# Fitting an antibody to a charged face of a turtle pyrin domain

How can an antibody grip a surface where acids, bases and aromatic rings lie side by side? Burying a charge costs it the company of water, so each binder side chain must suit its neighbors in polarity as well as shape. The target posing this problem is a pyrin domain-containing protein from Cryptodira, the hidden-necked turtles. All structures and binding outcomes here are computed, and none comes from an assay.

Target sequence: MAKTLRDRLLDTIRELGESDLKMFKDKLNNFQPKPGFNSIRWGELERADAVEITRLLVNYYEQDYAVEVARKVLEDMDKKNLAHNLFQATEKGE

Starting antibody Fv: VH: QVQLQETGGGLVQPGASMKLSCKASGFSSKPYVLYWVRQRPGQGLEWVAWINFRIGLTDYNDKVKGRATITRDTSSNTAYLQMSSLTSEDTAVYYCARLISYFSYWGQGTTVTVSS VL: DIVLTQTPLTLPVSPGQRATISCRASQSVLSSSTSDLQWYQQKPGQPPKLLVYWASYLHSGVPARFSGSGSGTDFTLTIHPVEPEDFATYFCQQDHGNSLTFGGGTKLEIK

In silico complex, binder last:
């Protein structure tokens, strides 16, 4: 019963409380992605819940890069345990 | 298992064209962005071009602009690099790569040799 | 384009010693709290192998004798102790913003 990368992203984002979720969205909006990808605009993030944020991440960045983006944002928020747990889960997503 | 496989290398004459292929397999979802990176004999690595599979967006190193075209076939998860007007400066191992920090994957490379 | 300058070009060392390789970026590659700087090892006839990502995070399966440090513009890869299998060429790579470039490489040689 292996979860998809999308499912693991959603589980991780759901662990964030309301104020942490606002911080996550703010940092995600200011994230500068690598070449070939577009930034997610604030208008799409402002009212997004965990399900919508997960969908935006995967649609903008594909599943593998979406995990790296989420991990980088979580590291920036000093949520190292969440970033680590997300990372370990994705190592088995082959 | 994740794999990137390059084909299409070989010996070509100066002024000729080439077409390289990169097939991606084993990913949990199809990759959005693939890079072509080359390495001249005894030298460092240099990006050549990238393509976003989802939207078809591309970009090229200035050294190859005007004579390089990168395309894709989404049904086969294959990217193609065509280059024309080849010179000895284009002799290199050409790698197809997915360059996402932790999730970086490289093919084994295909060698292009431009000589008379 | 962000230029990565590696020093030295060639680094002779004996097994058991410390090797220190430097990479300097022409402008900052800091993205929030992490730097967009990777280290790769490449042996002849093989594609590059990732060693370190985000300047200091060790990739899975890489021996603890490898370590990365630095932030912003100045980065170091350290190998201590150097083992016989470590003689190879090492590249830094950055993927900050809309730029992707590689350093020129450092060849780690015996003696």
């Amino acid at each position: 019963m292996a979860k998809t990368l999308r499912d693991r992203l959603l589980d991780t984002i759901r662990e964030l409380g309301e104020s942490d979720l606002k911080m996550f969205k703010d940092k995600l909006n200011n994230f500068q992605p690598k070449p070939g990808f577009n930034s997610i605009r604030w208008g799409e993030l402002e009212r997004a819940d965990a399900v919508e944020i997960t969908r935006l991440l995967v649609n903008y960045y594909e599943q593998d890069y979406a995990v790296e983006v989420a991990r980088k944002v979580l590291e920036d928020m000093d949520k190292k345990n969440l970033a680590h747990n997300l990372f370990q889960a994705t190592e088995k997503g082959e | 298992q994740v794999q990137l496989q390059e084909t299409g290398g070989g010996l070509v004459q100066p002024g000729a064209s080439m077409k390289l292929s990169c097939k991606a397999s084993g990913f949990s979802s199809k990759p959005y962005v693939l890079y072509w990176v080359r390495q001249r004999p005894g030298q460092g690595l240099e990006w050549v071009a990238w393509i976003n599979f989802r939207i078809g967006l591309t970009d090229y190193n200035d050294k190859v602009k005007g004579r390089a075209t990168i395309t894709r076939d989404t049904s086969s998860n294959t990217a193609y690099l065509q280059m024309s007007s080849l010179t000895s400066e284009d002799t290199a191992v050409y790698y197809c790569a997915r360059l996402i920090s932790y999730f970086s994957y490289w093919g084994q490379g295909t060698t292009v040799t431009v000589s008379s | 384009d962000i230029v990565l300058t590696q020093t030295p070009l060639t680094l002779p060392v004996s097994p058991g010693q410390r090797a220190t390789i430097s990479c300097r970026a022409s402008q900052s590659v800091l993205s929030s709290s992490t730097s967009d700087l990777q280290w790769y090892q490449q042996k002849p006839g093989q594609p590059p192998k990732l060693l370190v990502y985000w300047a200091s995070y060790l990739h899975s399966g890489v021996p603890a004798r490898f370590s990365g440090s630095g932030s912003g513009t100045d980065f170091t890869l350290t190998i201590h102790p150097v083992e016989p299998e470590d003689f190879a060429t090492y590249f830094c790579q950055q993927d900050h913003g809309n730029s992707l470039t590689f350093g020129g490489g450092t060849k780690l040689e015996i003696k």

Numbering runs sequentially along each chain rather than following an antibody scheme. Binder residues are labeled heavy or light. Each candidate is made from the best design so far, the current lead, and compared with it.

At the outset, heavy CDR-H1 and CDR-H2 meet the target loop spanning K34 to N38 and the stretch around target E62. CDR-H3 lies against the target's acidic D64 and E68, while the light chain faces target R71, K72, E75 and D76.

## CDR-H3 and the neighboring light chain

The first candidate combines R to E at heavy position 54 with I to V at heavy position 100. Predicted affinity falls sharply. Heavy R54 had hydrogen bonded to the backbone of target N59, and heavy I100 had packed against target Y65 and E68. The model finds no reliable placement for the edited antibody, so neither the charge reversal nor the shorter side chain can be singled out.

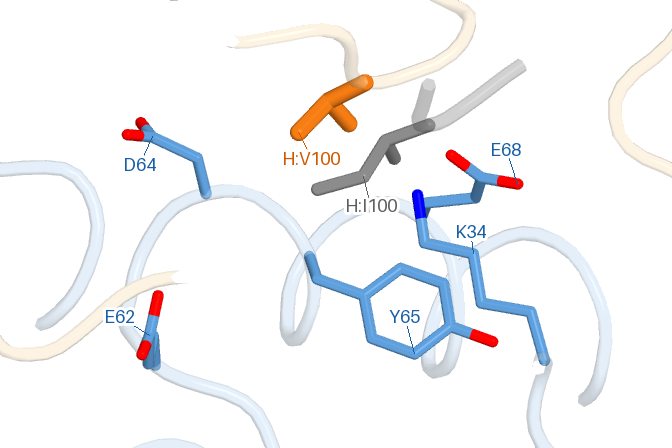
Heavy I to V at position 100 near target K34, E62, D64, Y65 and E68, with the old side chain gray, the new one orange and target residues blue. These views use one predicted model apiece and draw its polar contacts as dashes; the discussion ignores those that don't recur across predictions.

Y to W at light position 53, a framework site, underperforms in silico. The tyrosine both lay against target R71 and hydrogen bonded to it, whereas tryptophan only grazes target R71 and E91. The larger ring probably cannot reproduce that polar contact.

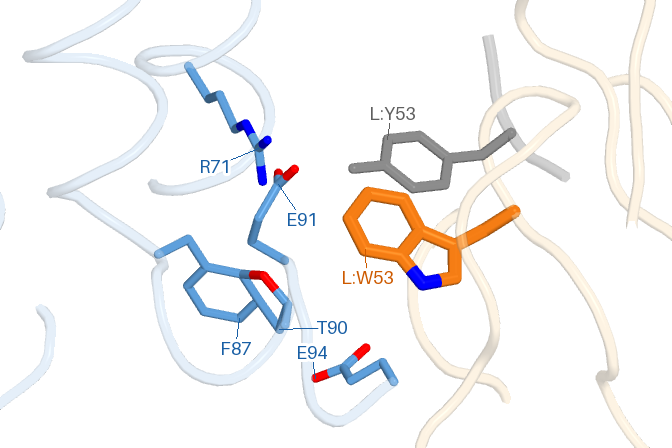
Light Y to W at position 53, with target R71, F87, T90, E91 and E94.

I to Q at heavy position 100 is disfavored by the calculation. A flexible amide replaces the branched hydrocarbon that rested on target Y65 and E68. With no dependable pose to inspect, the loss of nonpolar packing is only a plausible cause.

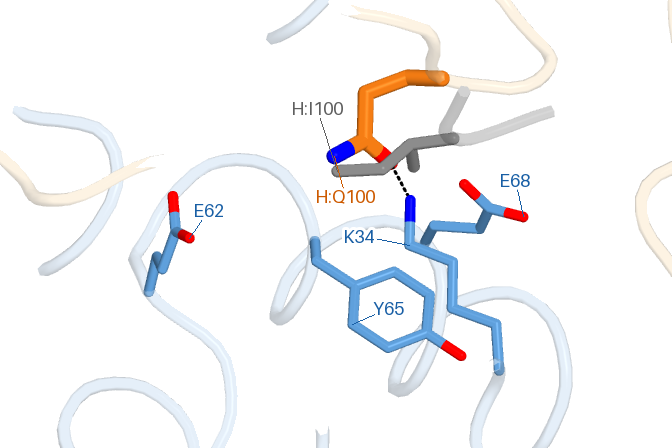
Heavy I to Q at position 100, with target K34, E62, Y65 and E68.

Y to N at light position 57 leaves predicted affinity about level, and the current lead stays. The tyrosine's hydrogen bond to target E75 disappears, and asparagine finds no lasting partner. Light S33 now bonds to that glutamate, which may compensate.

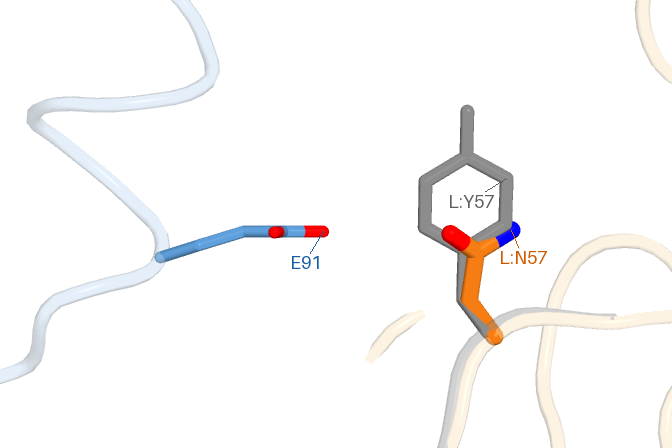
Light Y to N at position 57 near target E91, with the old binder overlaid on the new pose.

The next candidate pairs I to W at heavy position 100 with S to E at light position 31, and is far inferior by the score. Light S31 had only brushed target K72, and no convincing pose shows whether glutamate reaches it. Tryptophan may crowd the space beside target Y65 and E68, though either edit could be responsible.

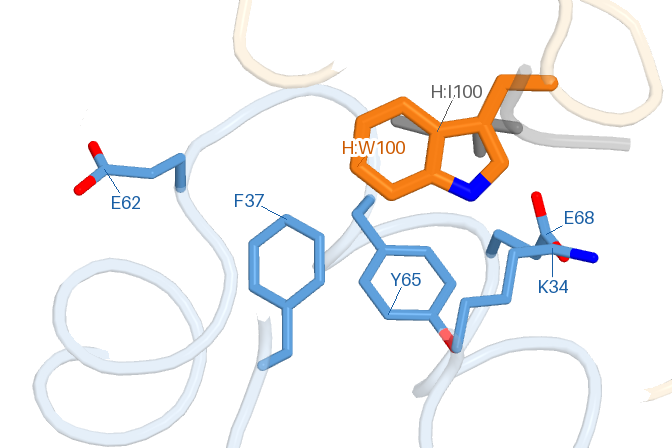
Heavy I to W at position 100, with target K34, F37, E62, Y65 and E68.

With I to E at heavy position 100, predicted affinity falls steeply. The pose is again uncertain, but the isoleucine's place was against target E68, where another acid would be repelled. That could explain why glutamate fares worse than its neutral counterpart, glutamine.

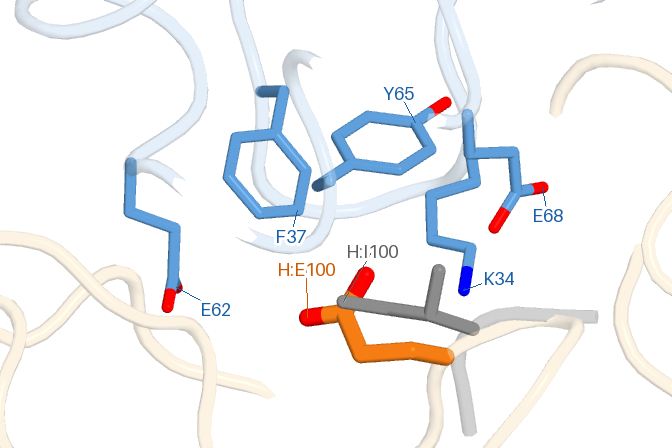
Heavy I to E at position 100, with target K34, F37, E62, Y65 and E68.

I to N at heavy position 100 is predicted to be harmful. Asparagine trades the packing on target Y65 and E68 for a hydrogen bond to target K34, and heavy R98 loses its salt bridge to target D64. Together, the variants suggest that this site suits both the size and the nonpolar character of isoleucine.

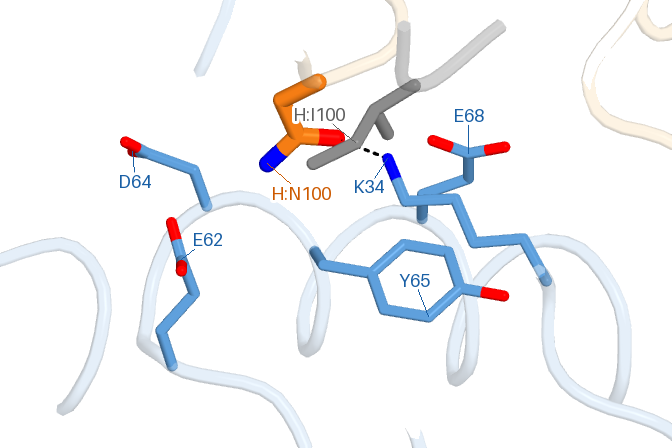
Heavy I to N at position 100, with target K34, E62, D64, Y65 and E68.

## The heavy-chain rim and CDR-L1

Y to I at heavy position 32, together with D to P at light position 36, underperforms in silico. Isoleucine keeps the tyrosine's contacts with target F37, Y61 and E62, including the backbone hydrogen bond, and adds target Y60. Proline gives up the salt bridge to target K72. That loss is the more visible suspect, but it is not tested alone.

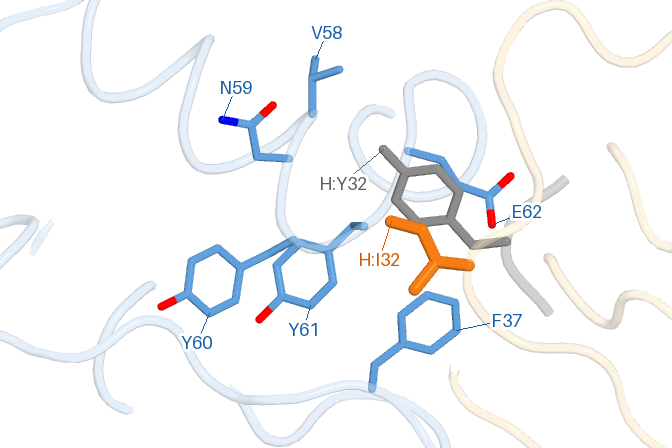
Heavy Y to I at position 32, with target F37, V58, N59, Y60, Y61 and E62.

Predicted affinity falls when Y to F at heavy position 35 accompanies D to T at light position 36. These edits remove the hydroxyl that bonded to the backbone of target P35 and the charge that paired with target K72. No trustworthy pose emerges, and their effects cannot be separated.

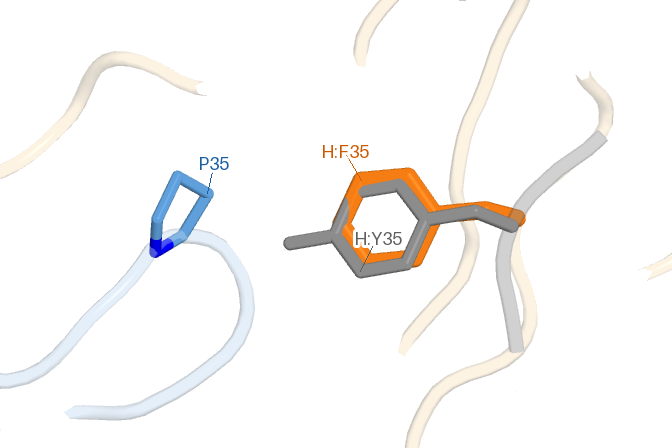
Heavy Y to F at position 35, with target P35.

## CDR-H2, CDR-L2 and the heavy residue between their patches

L to K at heavy position 57, combined with Y to H at light position 53, is favored by the calculation and becomes the current lead. Leucine had no stable contact, while lysine just reaches target G36 and N38. Histidine preserves the hydrogen bond to target R71 and packs on target F87, so a compact polar ring may fit where tryptophan did not. Heavy I100 also exchanges contact with target E68 for target K34 and F37. The gain belongs to the pair of edits, and both carry forward.

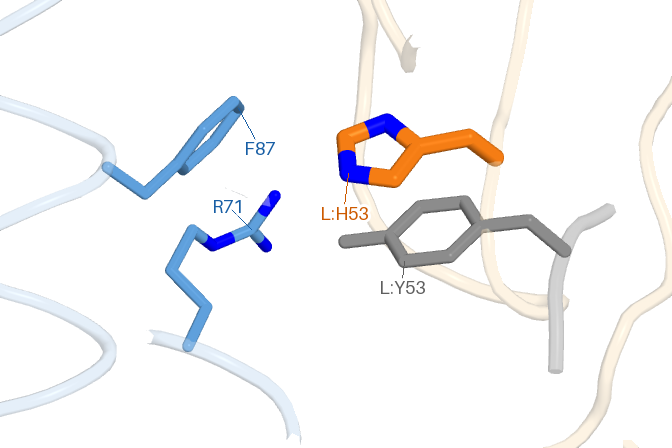
Light Y to H at position 53, with target R71 and F87.

A candidate with K back to L at heavy position 57 and Y to N at light position 57 is inferior by the score. Leucine merely skims target N38, and asparagine loses the tyrosine's contacts with target E75 and F87. The light edit was harmless earlier, which hints that the lysine matters, although the tyrosine's surroundings have since changed.

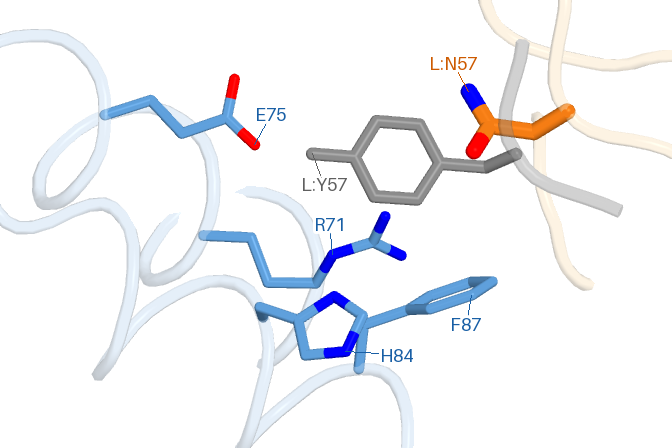
Light Y to N at position 57, with target R71, E75, H84 and F87.

L to Y at heavy position 99 lowers predicted affinity. Tyrosine packs against target K34, which leucine hardly reached, but heavy I100 loses target K34 and F37 and heavy S101 loses target D64. The added bulk may disturb its neighbors in CDR-H3.

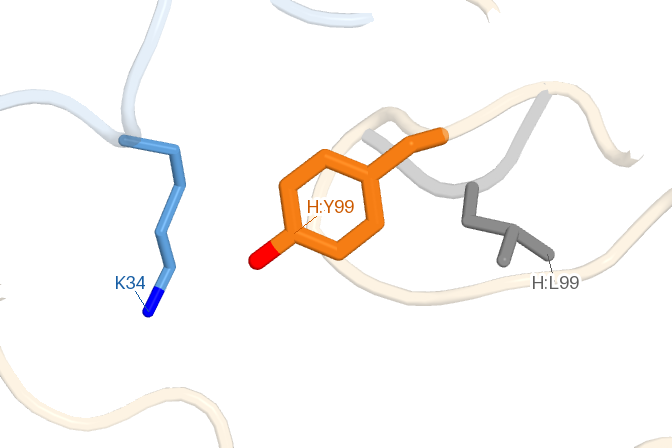
Heavy L to Y at position 99, with target K34.

L to W at heavy position 99, with S to Y at light position 60, is disfavored by the calculation. Tryptophan rests on target K34 and Y65. The new tyrosine keeps serine's packing on target E91 and adds target K92, but lacks its backbone hydrogen bond. The pose shifts and heavy R98 loses its salt bridge to target E62, a possible cost of accommodating either ring.

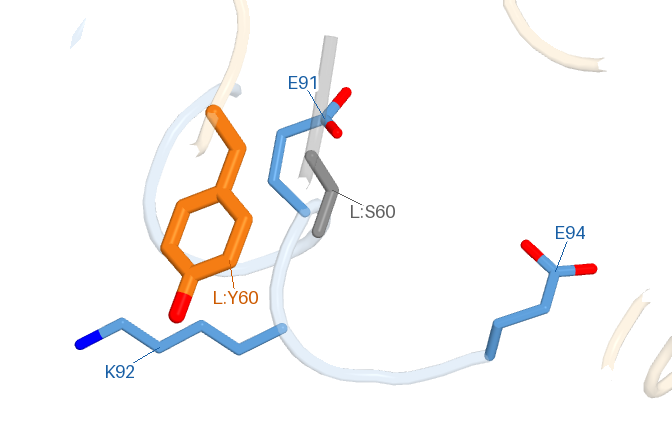
Light S to Y at position 60, with target E91, K92 and E94.

K to F at heavy position 57 underperforms in silico. Phenylalanine packs on target N38 more fully than lysine did, yet heavy N52 stops packing on target G36. Given the leucine result too, this loop edge seems to prefer a flexible, polar side chain.

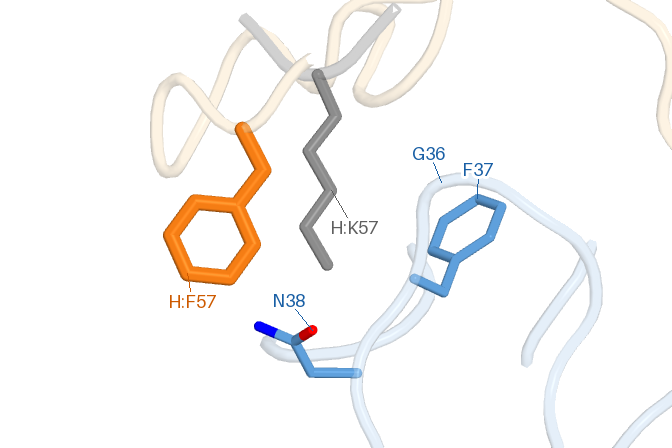
Heavy K to F at position 57, with target G36, F37 and N38.

R to G at heavy position 54 is predicted to be harmful. In the current lead the arginine has no persistent target contact, and neither does glycine, so direct contacts do not explain the result. Glycine might loosen the loop, or the positive charge might help from a distance.

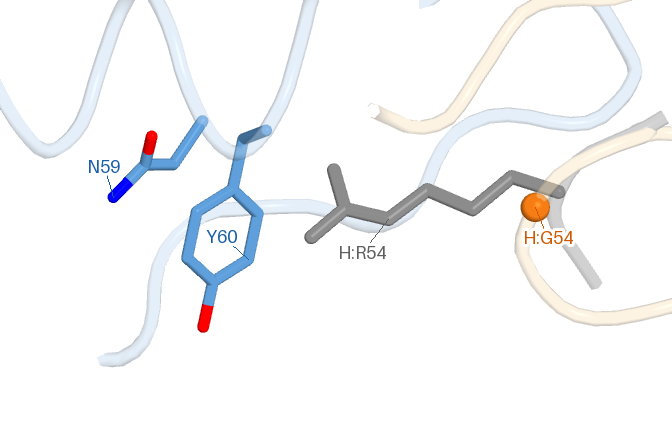
Heavy R to G at position 54, with target N59 and Y60.

## The acidic patch and its flanks

With F to R at heavy position 103, predicted affinity rises sharply, and this candidate becomes the current lead. Phenylalanine simply lay against target D64. Arginine forms a salt bridge with it and also packs on target E94, so matching the local charge is the likely benefit. Heavy K30 gains contacts with target N59 and E62. Heavy I100 lets go of target K34 and F37, suggesting those contacts are not essential.

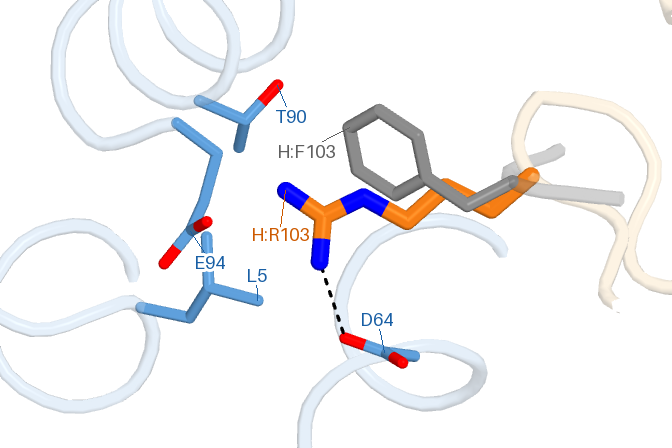
Heavy F to R at position 103, with target L5, D64, T90 and E94.

P to V at heavy position 31, paired with W to A at heavy position 50, is inferior by the score. Valine loses proline's packing on target F37 and Y60, and alanine scarcely reaches target P35 and G36, which tryptophan had covered. Both edits remove ring surfaces that fit the target, so either could contribute.

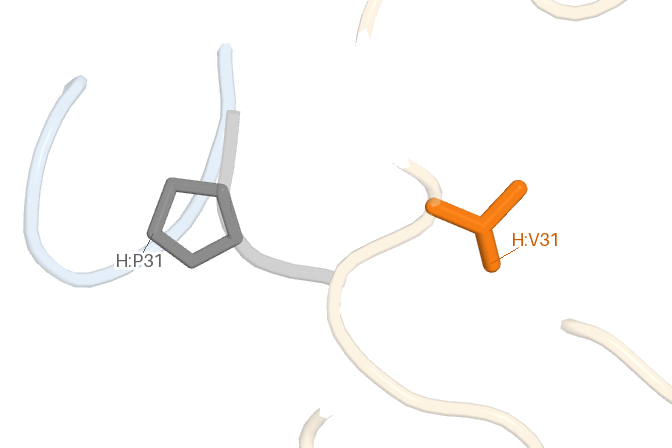
Heavy P to V at position 31, with the old binder overlaid on the new pose and no target residue near enough to draw.

T to H at light position 34 plus D to Y at light position 36 is strongly disfavored by the calculation. Histidine keeps threonine's packing on target E75 and adds a hydrogen bond, while tyrosine replaces the salt bridge to target K72 with packing alone. Light S32 and S33 lose contacts with target D76 and K80, respectively. Every candidate lacking light D36 underperforms, which implicates that salt bridge, though each carries a second edit.

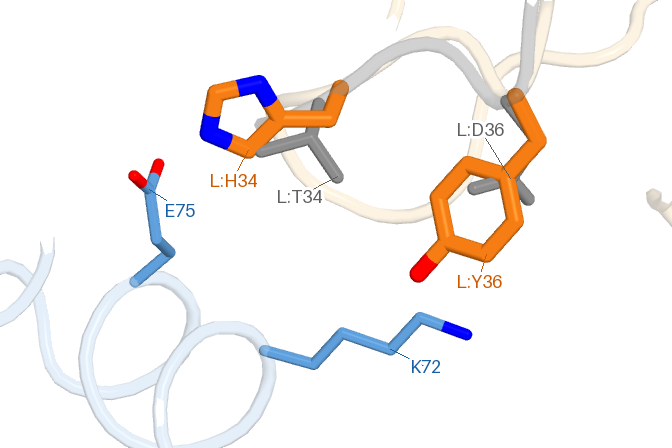
Light T to H at position 34 and D to Y at position 36, with target K72 and E75.

## What this surface asks of a binder

The best design carries L to K at heavy position 57, F to R at heavy position 103 and Y to H at light position 53. It far outperforms the start in silico, and its interface is modelled with confidence.

Final sequence: VH: QVQLQETGGGLVQPGASMKLSCKASGFSSKPYVLYWVRQRPGQGLEWVAWINFRIGKTDYNDKVKGRATITRDTSSNTAYLQMSSLTSEDTAVYYCARLISYRSYWGQGTTVTVSS VL: DIVLTQTPLTLPVSPGQRATISCRASQSVLSSSTSDLQWYQQKPGQPPKLLVHWASYLHSGVPARFSGSGSGTDFTLTIHPVEPEDFATYFCQQDHGNSLTFGGGTKLEIK

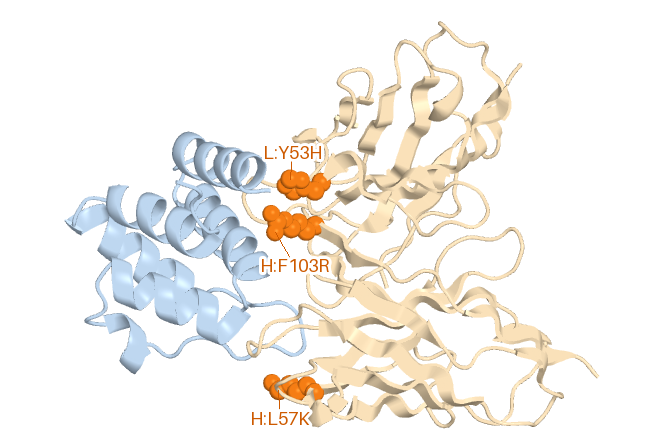
The final complex, with the target pale blue, the binder pale orange and side chains that differ from the start as orange spheres.

The predictions favor charges matched patch by patch. Heavy R98 and R103 pair with target D64, and heavy R98 also reaches target E62. The target's lysines take acids, with light D36 meeting target K72 and light D95 meeting target K34.

Between these pairs, the predictions favor a close fit: isoleucine at heavy 100 against target D64, Y65 and E68, and a modest hydrogen-bonding ring at light 53 beside target R71 and F87. Around the target loop, the favored design keeps heavy P31 and W50 for packing and heavy K57 for a hydrogen bond to target N38.

The calculations argue against polar or acidic residues at heavy 100, large rings at heavy 57 or 99, tryptophan at light 53 and glycine at heavy 54. They also caution against giving up the acid at light 36, even in a design that gains contacts nearby.